Designing a minibinder against BamE

The target is the outer membrane protein assembly factor BamE from the Rhizobium/Agrobacterium group, possibly just one domain of it. The binding site lies mostly on its strands and adjoining loops, where charged side chains mix with aromatic and aliphatic ones.

Target sequence: MAWQITPRAGLSDLRFGMSREDVEAVIGLPGSVKTTRSGRTRLEYGHTSLALVFVDDALVEINLLPEISGGLVLDGLDLMTSKERDVVAALRKRDDAAKERNGFLIFSRLGIALSGFEPPEADQKAVTVFGPNHPWSTP

Starting binder, 85 residues: MSPELQANIDDAVTRISNIIRGVLRRNPDLPPGSKFIVEIPANLSDDPDKPREVKAEFEKEKKPGDGNTAKAIEEAEDTLLRLVQ

Predicted complex (target, then binder):
């Protein structure tokens, strides 16, 4: 089953803004839950390949590793299995104002950030999908 | 703490989390007590032209079931917060 990105809105049946209770009703109980000192609650699924981040009981960020099952798709493009440079090029066509911050290549209009894609670095590779209230979405 | 510095810390924690989870996922047979040092660029200073290297040390826990990824990430965040005090 592929994870489908809806830019700035969600991932498959998950929507940014959902409470933890709502998320658990959709995708089940996480394998790990922890709240950081900054107040971010992280839920981990899929043997750590998927991490969901909540602030004030609202889903704001989803982090995915290449080992997720089913793939990660935006408009028919699998971001995990396509060549890294092809993914970057495709995303730049959709958002020409990408910026780099602390090792993330951030596409604010798409709600997508890439790490380990430019240059390609397998041990660093991850995709982050984020909502409109995430710091990367607003200045 | 400024909102900008907190955002940089949050970015660093996300990078550290992704790297540690990836290492553990790809290396399920790592011996207990194995150490992993994560170095990432993050701006933990007032000078945007001189980002500090973030070094977070992860040691694989000897006991299963401790949620070791979450604990390691929390310890990394605590270290970053102390560095900016």
């Amino acid at each position: 089953m592929a994870w489908q990105i809806t830019p700035r809105a969600g991932l498959s049946d998950l929507r940014f803004g959902m409470s933890r209770e709502d998320v658990e009703a959709v995708i089940g109980l996480p394998g790990s839950v922890k709240t950081t000192r900054s107040g971010r609650t992280r839920l981990e699924y899929g043997h750590t390949s998927l991490a969901l981040v909540f602030v004030d009981d609202a889903l704001v960020e989803i982090n995915l590793l290449p080992e997720i099952s089913g793939g990660l798709v935006l408009d028919g493009l699998d971001l995990m299995t396509s060549k890294e440079r092809d993914v970057v090029a495709a995303l730049r066509k959709r958002d020409d104002a990408a910026k780099e911050r602390n090792g993330f290549l951030i596409f604010s209009r798409l709600g997508i950030a890439l790490s380990g894609f430019e240059p390609p670095e397998a041990d660093q590779k991850a995709v982050t999908v984020f909502g409109p209230n995430h710091p990367w979405s607003t200045p | 703490m400024s909102p900008e510095l907190q955002a940089n810390i949050d970015d660093a924690v996300t990078r550290i989390s992704n790297i540690i989870r990836g290492v553990l996922r790809r290396n399920p047979d790592l011996p207990p007590g194995s150490k992993f040092i994560v170095e990432i660029p993050a701006n933990l200073s007032d000078d945007p032209d001189k980002p500090r290297e973030v070094k977070a040390e992860f040691e694989k826990e000897k006991k299963p079931g401790d949620g070791n990824t979450a604990k390691a990430i929390e310890e990394a965040e605590d270290t970053l917060l102390r560095l900016v005090q």

All structures and outcomes here come from comparing computed models, and none is measured. Each variant is made from the running best, initially the starting binder, and substitutions always refer to the binder.

Problem: Is any binding penalty predicted from N8D+R15K+R21G?

Solution: None, and no bonus either. All three positions lie in the binder's first helix. D8 turns a hydrogen bond with target R101 into a salt bridge, while K15 stays against target G103 and F104 but loses the hydrogen bond to Q124. G21 gives up side-chain contact with target E44, A51 and L65, and the binder shifts its pose. Gains and losses may cancel, and the starting design stays.

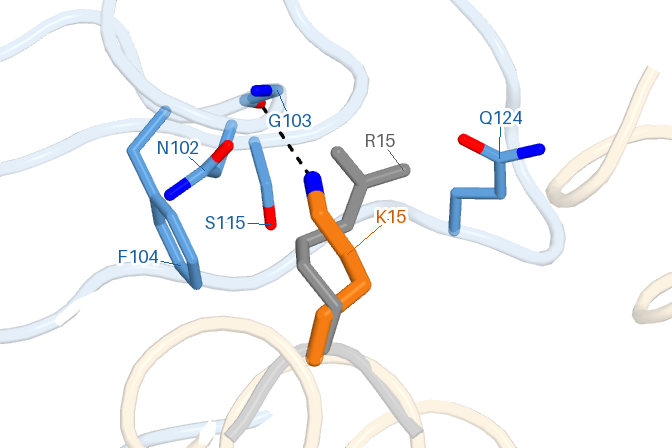
R15K beside target N102, G103, F104 and Q124, with the old side chain gray, the new one orange and target residues blue. Here and below, any dashes link polar atoms that lie close in one sampled model; the text goes by what most predictions agree on, which may be fewer bonds.

Problem: Is the interaction with the target likely to be reinforced by D11T?

Solution: No, likely undermined. In the first helix, D11 forms a salt bridge with target R101 and hydrogen bonds with N102 and W136. Threonine fits among the same residues and keeps the bond to W136, but loses the salt bridge and the bond to N102. The missing negative charge is a plausible cause, and the substitution is dropped.

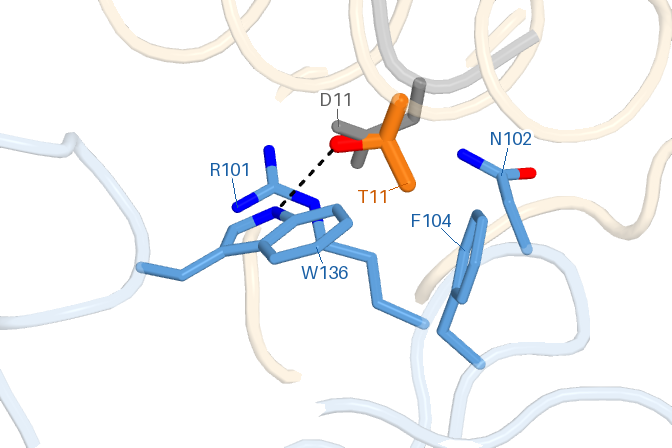
D11T among target R101, N102, F104 and W136.

Problem: The claim is that the K63L variant is a better predicted binder than the running best. Agree or disagree?

Solution: Agree, and by a large margin. Position 63 sits in a binder loop, where neither lysine nor leucine makes lasting contact with the target. Elsewhere, binder D10 gains a hydrogen bond to target S38 and binder R21 a salt bridge to target E44. The effect may be indirect, as the local contacts do not explain it. K63L is carried forward.

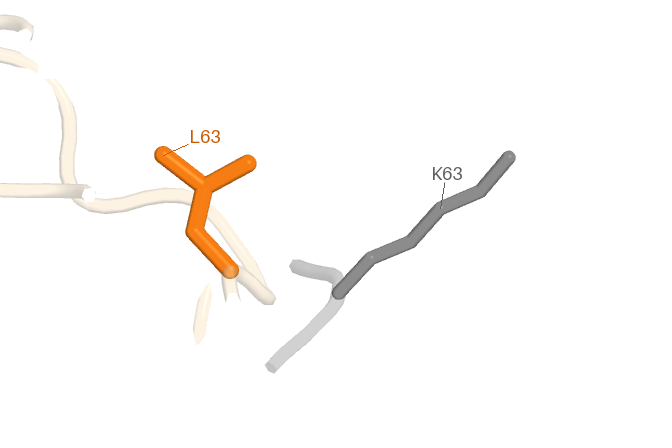
K63L, with the old binder laid onto the new pose and no target residue near enough to draw.

Problem: Is any binding penalty expected from R21M+E53P?

Solution: None, but no bonus either. Binder R21 pairs with target E44 but also lies near the like charge of target R42. Methionine gives up both attraction and repulsion, and rests against target E44, G46, L50, A51 and L65, perhaps an even trade here. Position 53, in the binder's second strand, has no stable target contact. Neither substitution is kept from this variant.

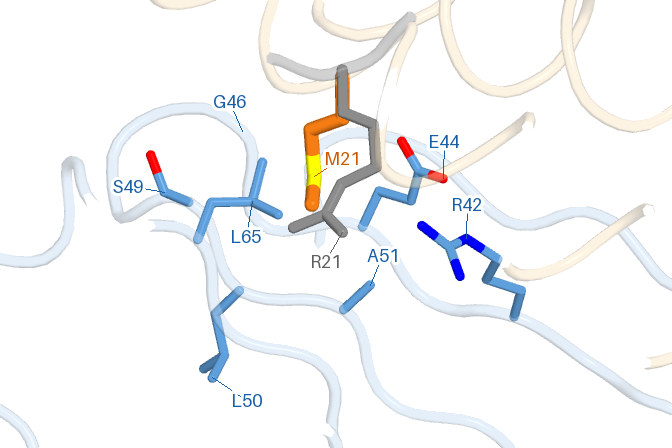
R21M near target R42, E44, L50, A51 and L65.

Problem: Is D11E+P32V+E53P likely to reinforce the interaction?

Solution: Yes, it is likely reinforced. E11 preserves the salt bridge to target R101 and the hydrogen bonds to N102 and W136, and its longer side chain also lies against R101 and F104. Binder V32, in a loop, and P53 make no lasting target contact. The extra reach of glutamate is an appealing explanation, although this variant cannot separate the three substitutions. All three join the running best.

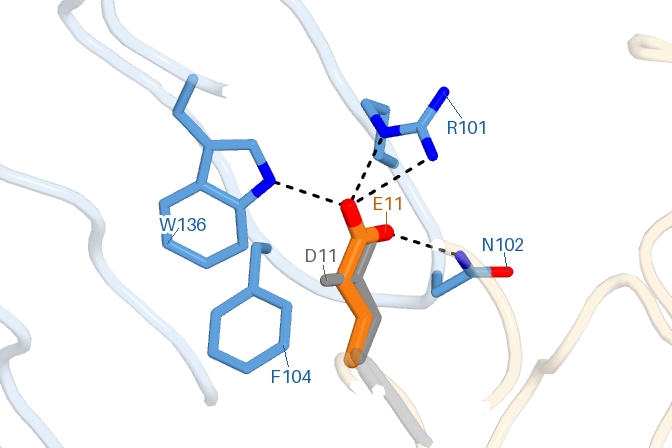
D11E with target R101, N102, F104 and W136.

Problem: The E39P+P41V+K60F variant is claimed to bind better in the model than the running best. Agree or disagree?

Solution: Disagree; it is about equal. These are binder strand positions. Proline at 39 loses a backbone hydrogen bond to target Q124, valine at 41 loses a glancing contact with target N102 and G103, and position 60 stays off the interface. Those contacts appear dispensable or compensated, and the running best stands.

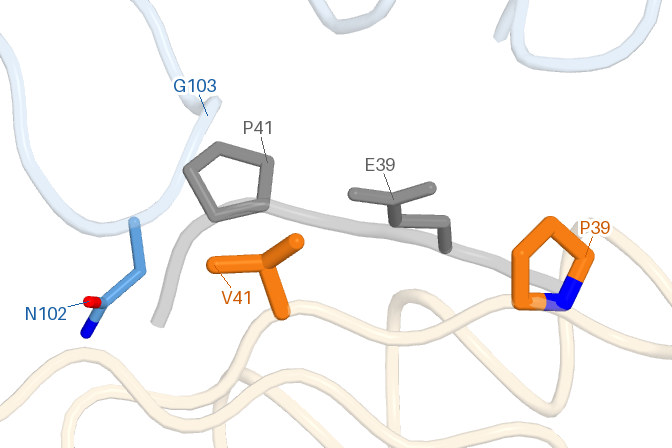
P41V and E39P near target N102 and G103.

Problem: Does T14Q+E77Y carry a predicted binding penalty?

Solution: Yes, a penalty. In the first helix, Q14 exchanges a hydrogen bond to target R40 for bonds to N63 and T128, while binder N18 loses its own hold on target N63. In the second helix, E77 lies against target T36 and R37 and bonds to the R37 backbone, whereas tyrosine only grazes that region. Either substitution could be responsible, and both are dropped.

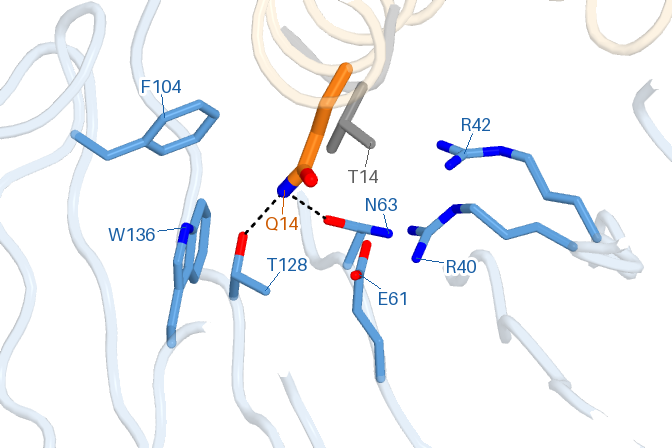
T14Q among target R40, N63, F104 and T128.

Problem: Is the interaction likely to be strengthened by I19F?

Solution: No, likely left as is. This first-helix position moves its contact from target Q124 to neighboring D123. A larger hydrophobic ring probably has little to gain against such a polar loop, and I19 stays.

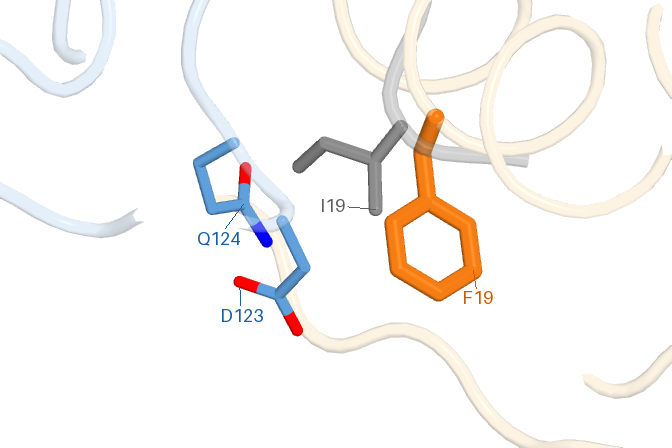
I19F beside target D123 and Q124.

Problem: The claim is that E74D improves predicted binding over the running best. Agree or disagree?

Solution: Disagree; the two are about equal. From the binder's second helix, either acid touches target K34 and forms a salt bridge with it. The flexible lysine can presumably accommodate the shorter side chain. E74 is retained.

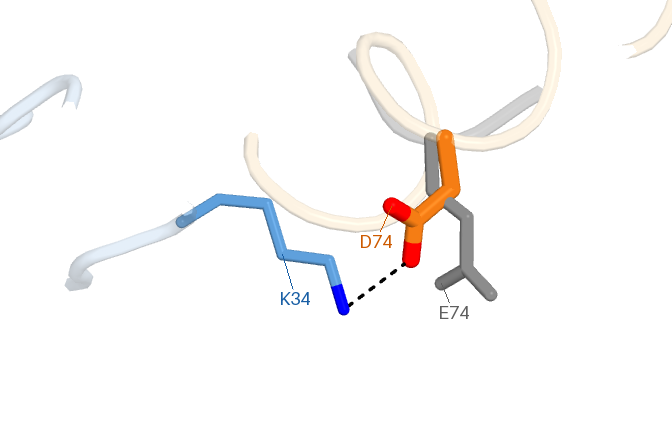
E74D beside target K34.

Problem: Is there any computed binding penalty from R21M+P41I?

Solution: None; it is a bonus. M21 spreads across target E44, G46, S49, L50, A51 and L65, giving up the E44 salt bridge but removing a positive charge near target R42. I41, like the proline before it, only brushes target N102 and G103. Methionine seems suited to its partly nonpolar patch, yet R21M+E53P was neutral earlier, so I41 or the changed background may matter too. Both substitutions are carried forward.

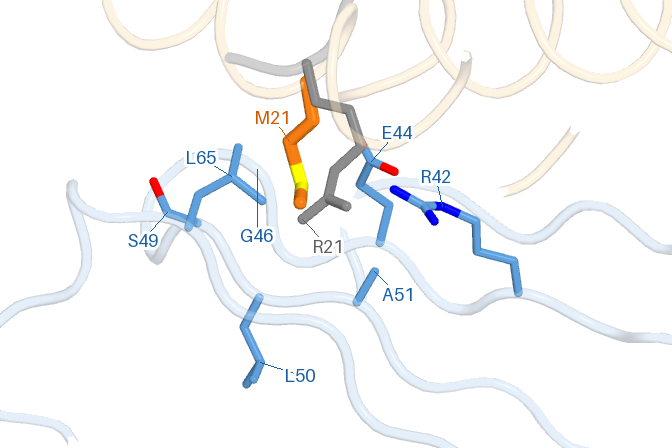
R21M with target R42, E44, G46, S49, L50, A51 and L65.

Problem: Is the interaction likely to be reinforced by D10G+I41H+E77I?

Solution: No, likely undermined severely. Glycine removes binder D10's hydrogen bond to target S38 and its contact with R40, and may also loosen the first helix. Isoleucine cannot make the hydrogen bond that binder E77 offers the target R37 backbone. H41 remains marginal to the interface. Losing acids beside this arginine-rich stretch is a reasonable suspect, and the variant is discarded.

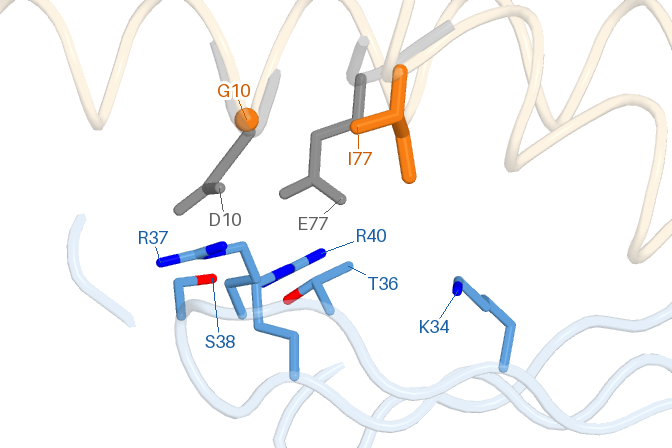
E77I and D10G along target T36, R37, S38 and R40.

Problem: The M21N+D66L+E77D variant is claimed to be a better predicted binder than the running best. Agree or disagree?

Solution: Disagree; it is predicted to bind far worse. N21 replaces methionine's broad contact with a hydrogen bond to target E44. In a binder loop, D66 bonds with target G31, S32 and G46, and leucine holds none of them. D77 keeps its charge but loses target T36 and R37, probably for lack of reach. With all three sites disturbed, the blame cannot be divided, and nothing is kept.

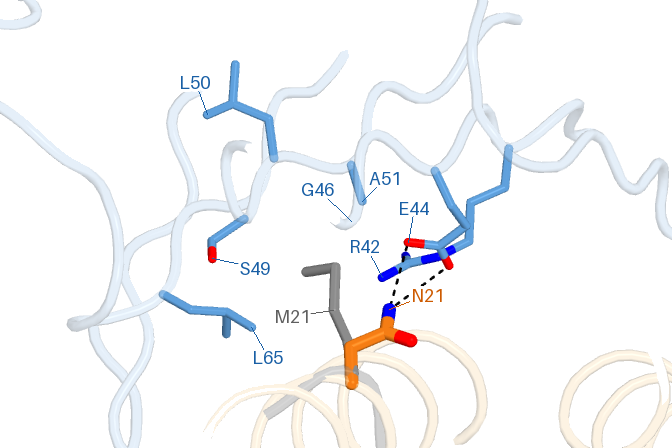
M21N near target E44, G46, L50, A51 and L65.

Problem: Is any binding penalty predicted from E11R?

Solution: Yes, a large one. Arginine still lies among target R101, N102, F104 and W136, but the salt bridge and hydrogen bonds of glutamate vanish. Nearby, binder N8 loses its side-chain bonds to target R101 and N102. Filling this space is apparently not enough without suitable charge and hydrogen bond acceptors, so E11 stays.

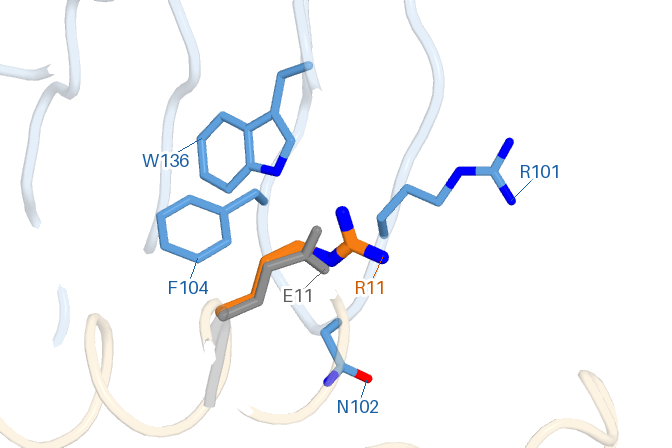
E11R among target R101, N102, F104 and W136.

Problem: Is S17Q+E74F likely to reinforce the interaction?

Solution: No, it likely weakens it. In the first helix, Q17 touches target R42 as serine does. F74 loses the salt bridge to target K34 and hardly reaches it, while binder D66 lets go of target G31 and S32. Lost charge, added bulk or the disturbed loop could each contribute, and the pair is dropped.

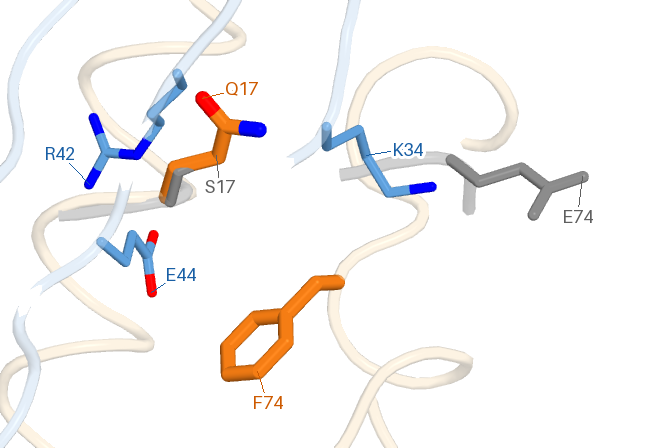
E74F and S17Q near target K34, R42 and E44, with the old binder laid onto the new pose.

Problem: The claim is that D10L+E11H+R25T beats the running best in modelled binding. Agree or disagree?

Solution: Disagree; it comes out far worse. Along the first helix, L10 touches target R40 and P135 but loses the bond to S38. H11 keeps hydrogen bonds to target N102 and W136 without the R101 salt bridge, and T25 retains target E67 but loses H47. Removing acids that face target arginines probably contributes, and the variant is set aside.

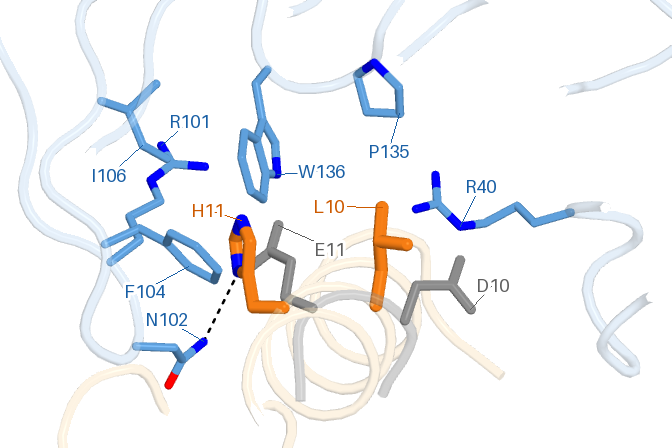
E11H and D10L with target R40, R101, N102, F104, P135 and W136.

Problem: Is a binding penalty expected from S17D+A42L+A70Q?

Solution: Yes, a heavy one. D17 gains salt bridges to target K34 and R42 but sits close to the like charge of target E44. L42, in the binder's first strand, meets target N102, and Q70, in its second helix, bonds to the target T35 backbone. Meanwhile binder E39 and D66 lose backbone bonds to target Q124 and G31, respectively. Repulsion or crowding may outweigh the new contacts, and none of the substitutions is kept.

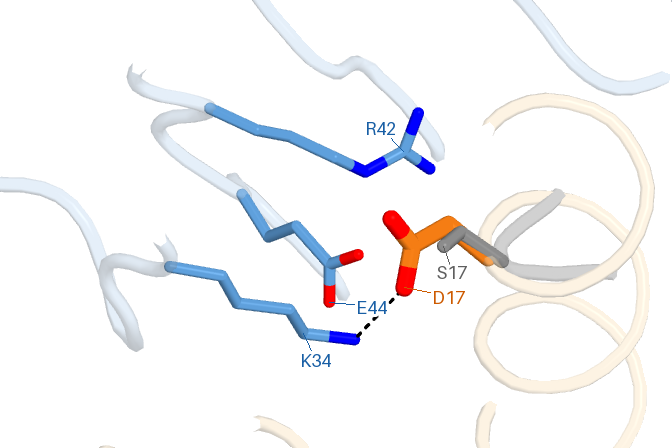
S17D among target K34, R42 and E44.

Problem: Is the interaction likely to be reinforced by N8D+P64I?

Solution: No, likely undermined. D8 gains a salt bridge to target R101, but binder E4 loses its own, so the arginine may simply change partners. In the binder loop, I64 loses proline's light touch on target G31, and nearby D66 loses backbone bonds to target G31 and S32. Proline may help shape that loop, though its role is not isolated. The running best stands.

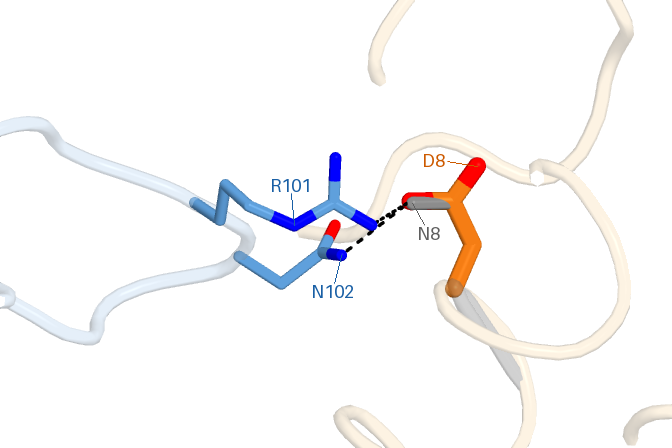
N8D beside target R101 and N102.

Problem: The E11H variant is claimed to be a better predicted binder than the running best. Agree or disagree?

Solution: Disagree; it is expected to bind far worse. Histidine stays against target N102, F104 and W136 and bonds to W136, but loses the R101 salt bridge and the N102 hydrogen bond. Together with the threonine and arginine variants, this points to a need for an acid here. E11 remains.

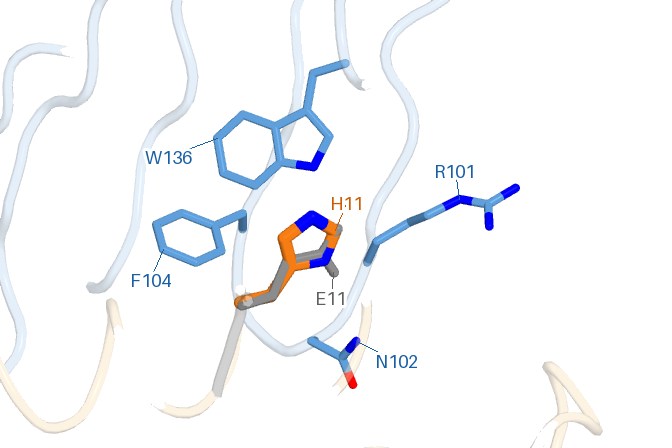
E11H with target R101, N102, F104 and W136.

Problem: Does the model show any binding penalty from R15I+E74A?

Solution: None, and no bonus either. I15 keeps contact with target F104 while giving up hydrogen bonds to N102 and Q124, and A74 loses the salt bridge to target K34. These polar contacts therefore look dispensable, which suggests that lost charge alone does not explain the S17Q+E74F result. The running best is unchanged.

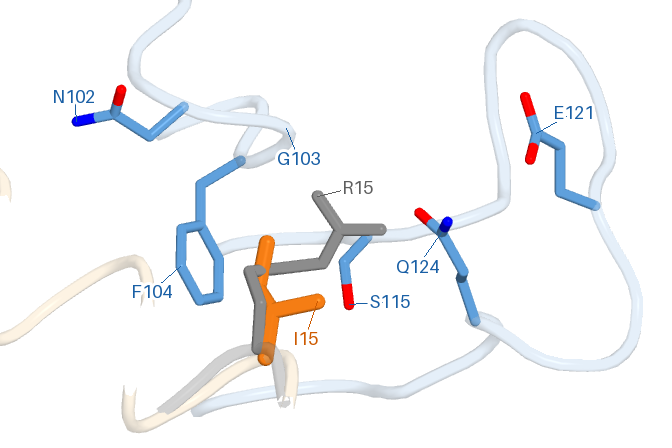
R15I near target N102, G103, F104, S115 and Q124.

The overall best design carries D11E+R21M+P32V+P41I+E53P+K63L. It is predicted to bind far better than the start, and its interface is modelled with confidence.

Final sequence: MSPELQANIDEAVTRISNIIMGVLRRNPDLPVGSKFIVEIIANLSDDPDKPRPVKAEFEKEKLPGDGNTAKAIEEAEDTLLRLVQ

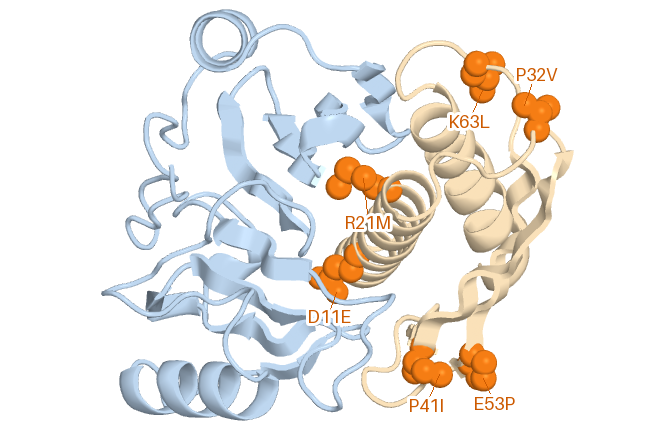
The final complex, with the target pale blue, the binder pale orange and side chains that differ from the start as orange spheres.

The predictions favor a binder whose first helix carries much of the interface, with an acid at position 11 facing target R101, N102 and W136. Glutamate serves in the best design, while threonine, histidine and arginine each do worse than the acid they replace. Methionine at binder position 21, adopted together with I41, covers the patch around target L50, A51 and L65. Leucine at binder position 63 is strongly favored over lysine despite making no lasting contact.

Evidence from combined substitutions also favors keeping binder D10 by target S38 and R40, binder E77 long enough to reach the target R37 backbone, and the binder's P64 and D66 loop against target G31 and S32. Binder positions 15, 19 and 74 tolerate some change. The predictions argue most clearly against removing the acid at 11, and more tentatively against stripping the acids at 10 and 77 or adding bulk and new salt bridges at the expense of that loop's backbone contacts.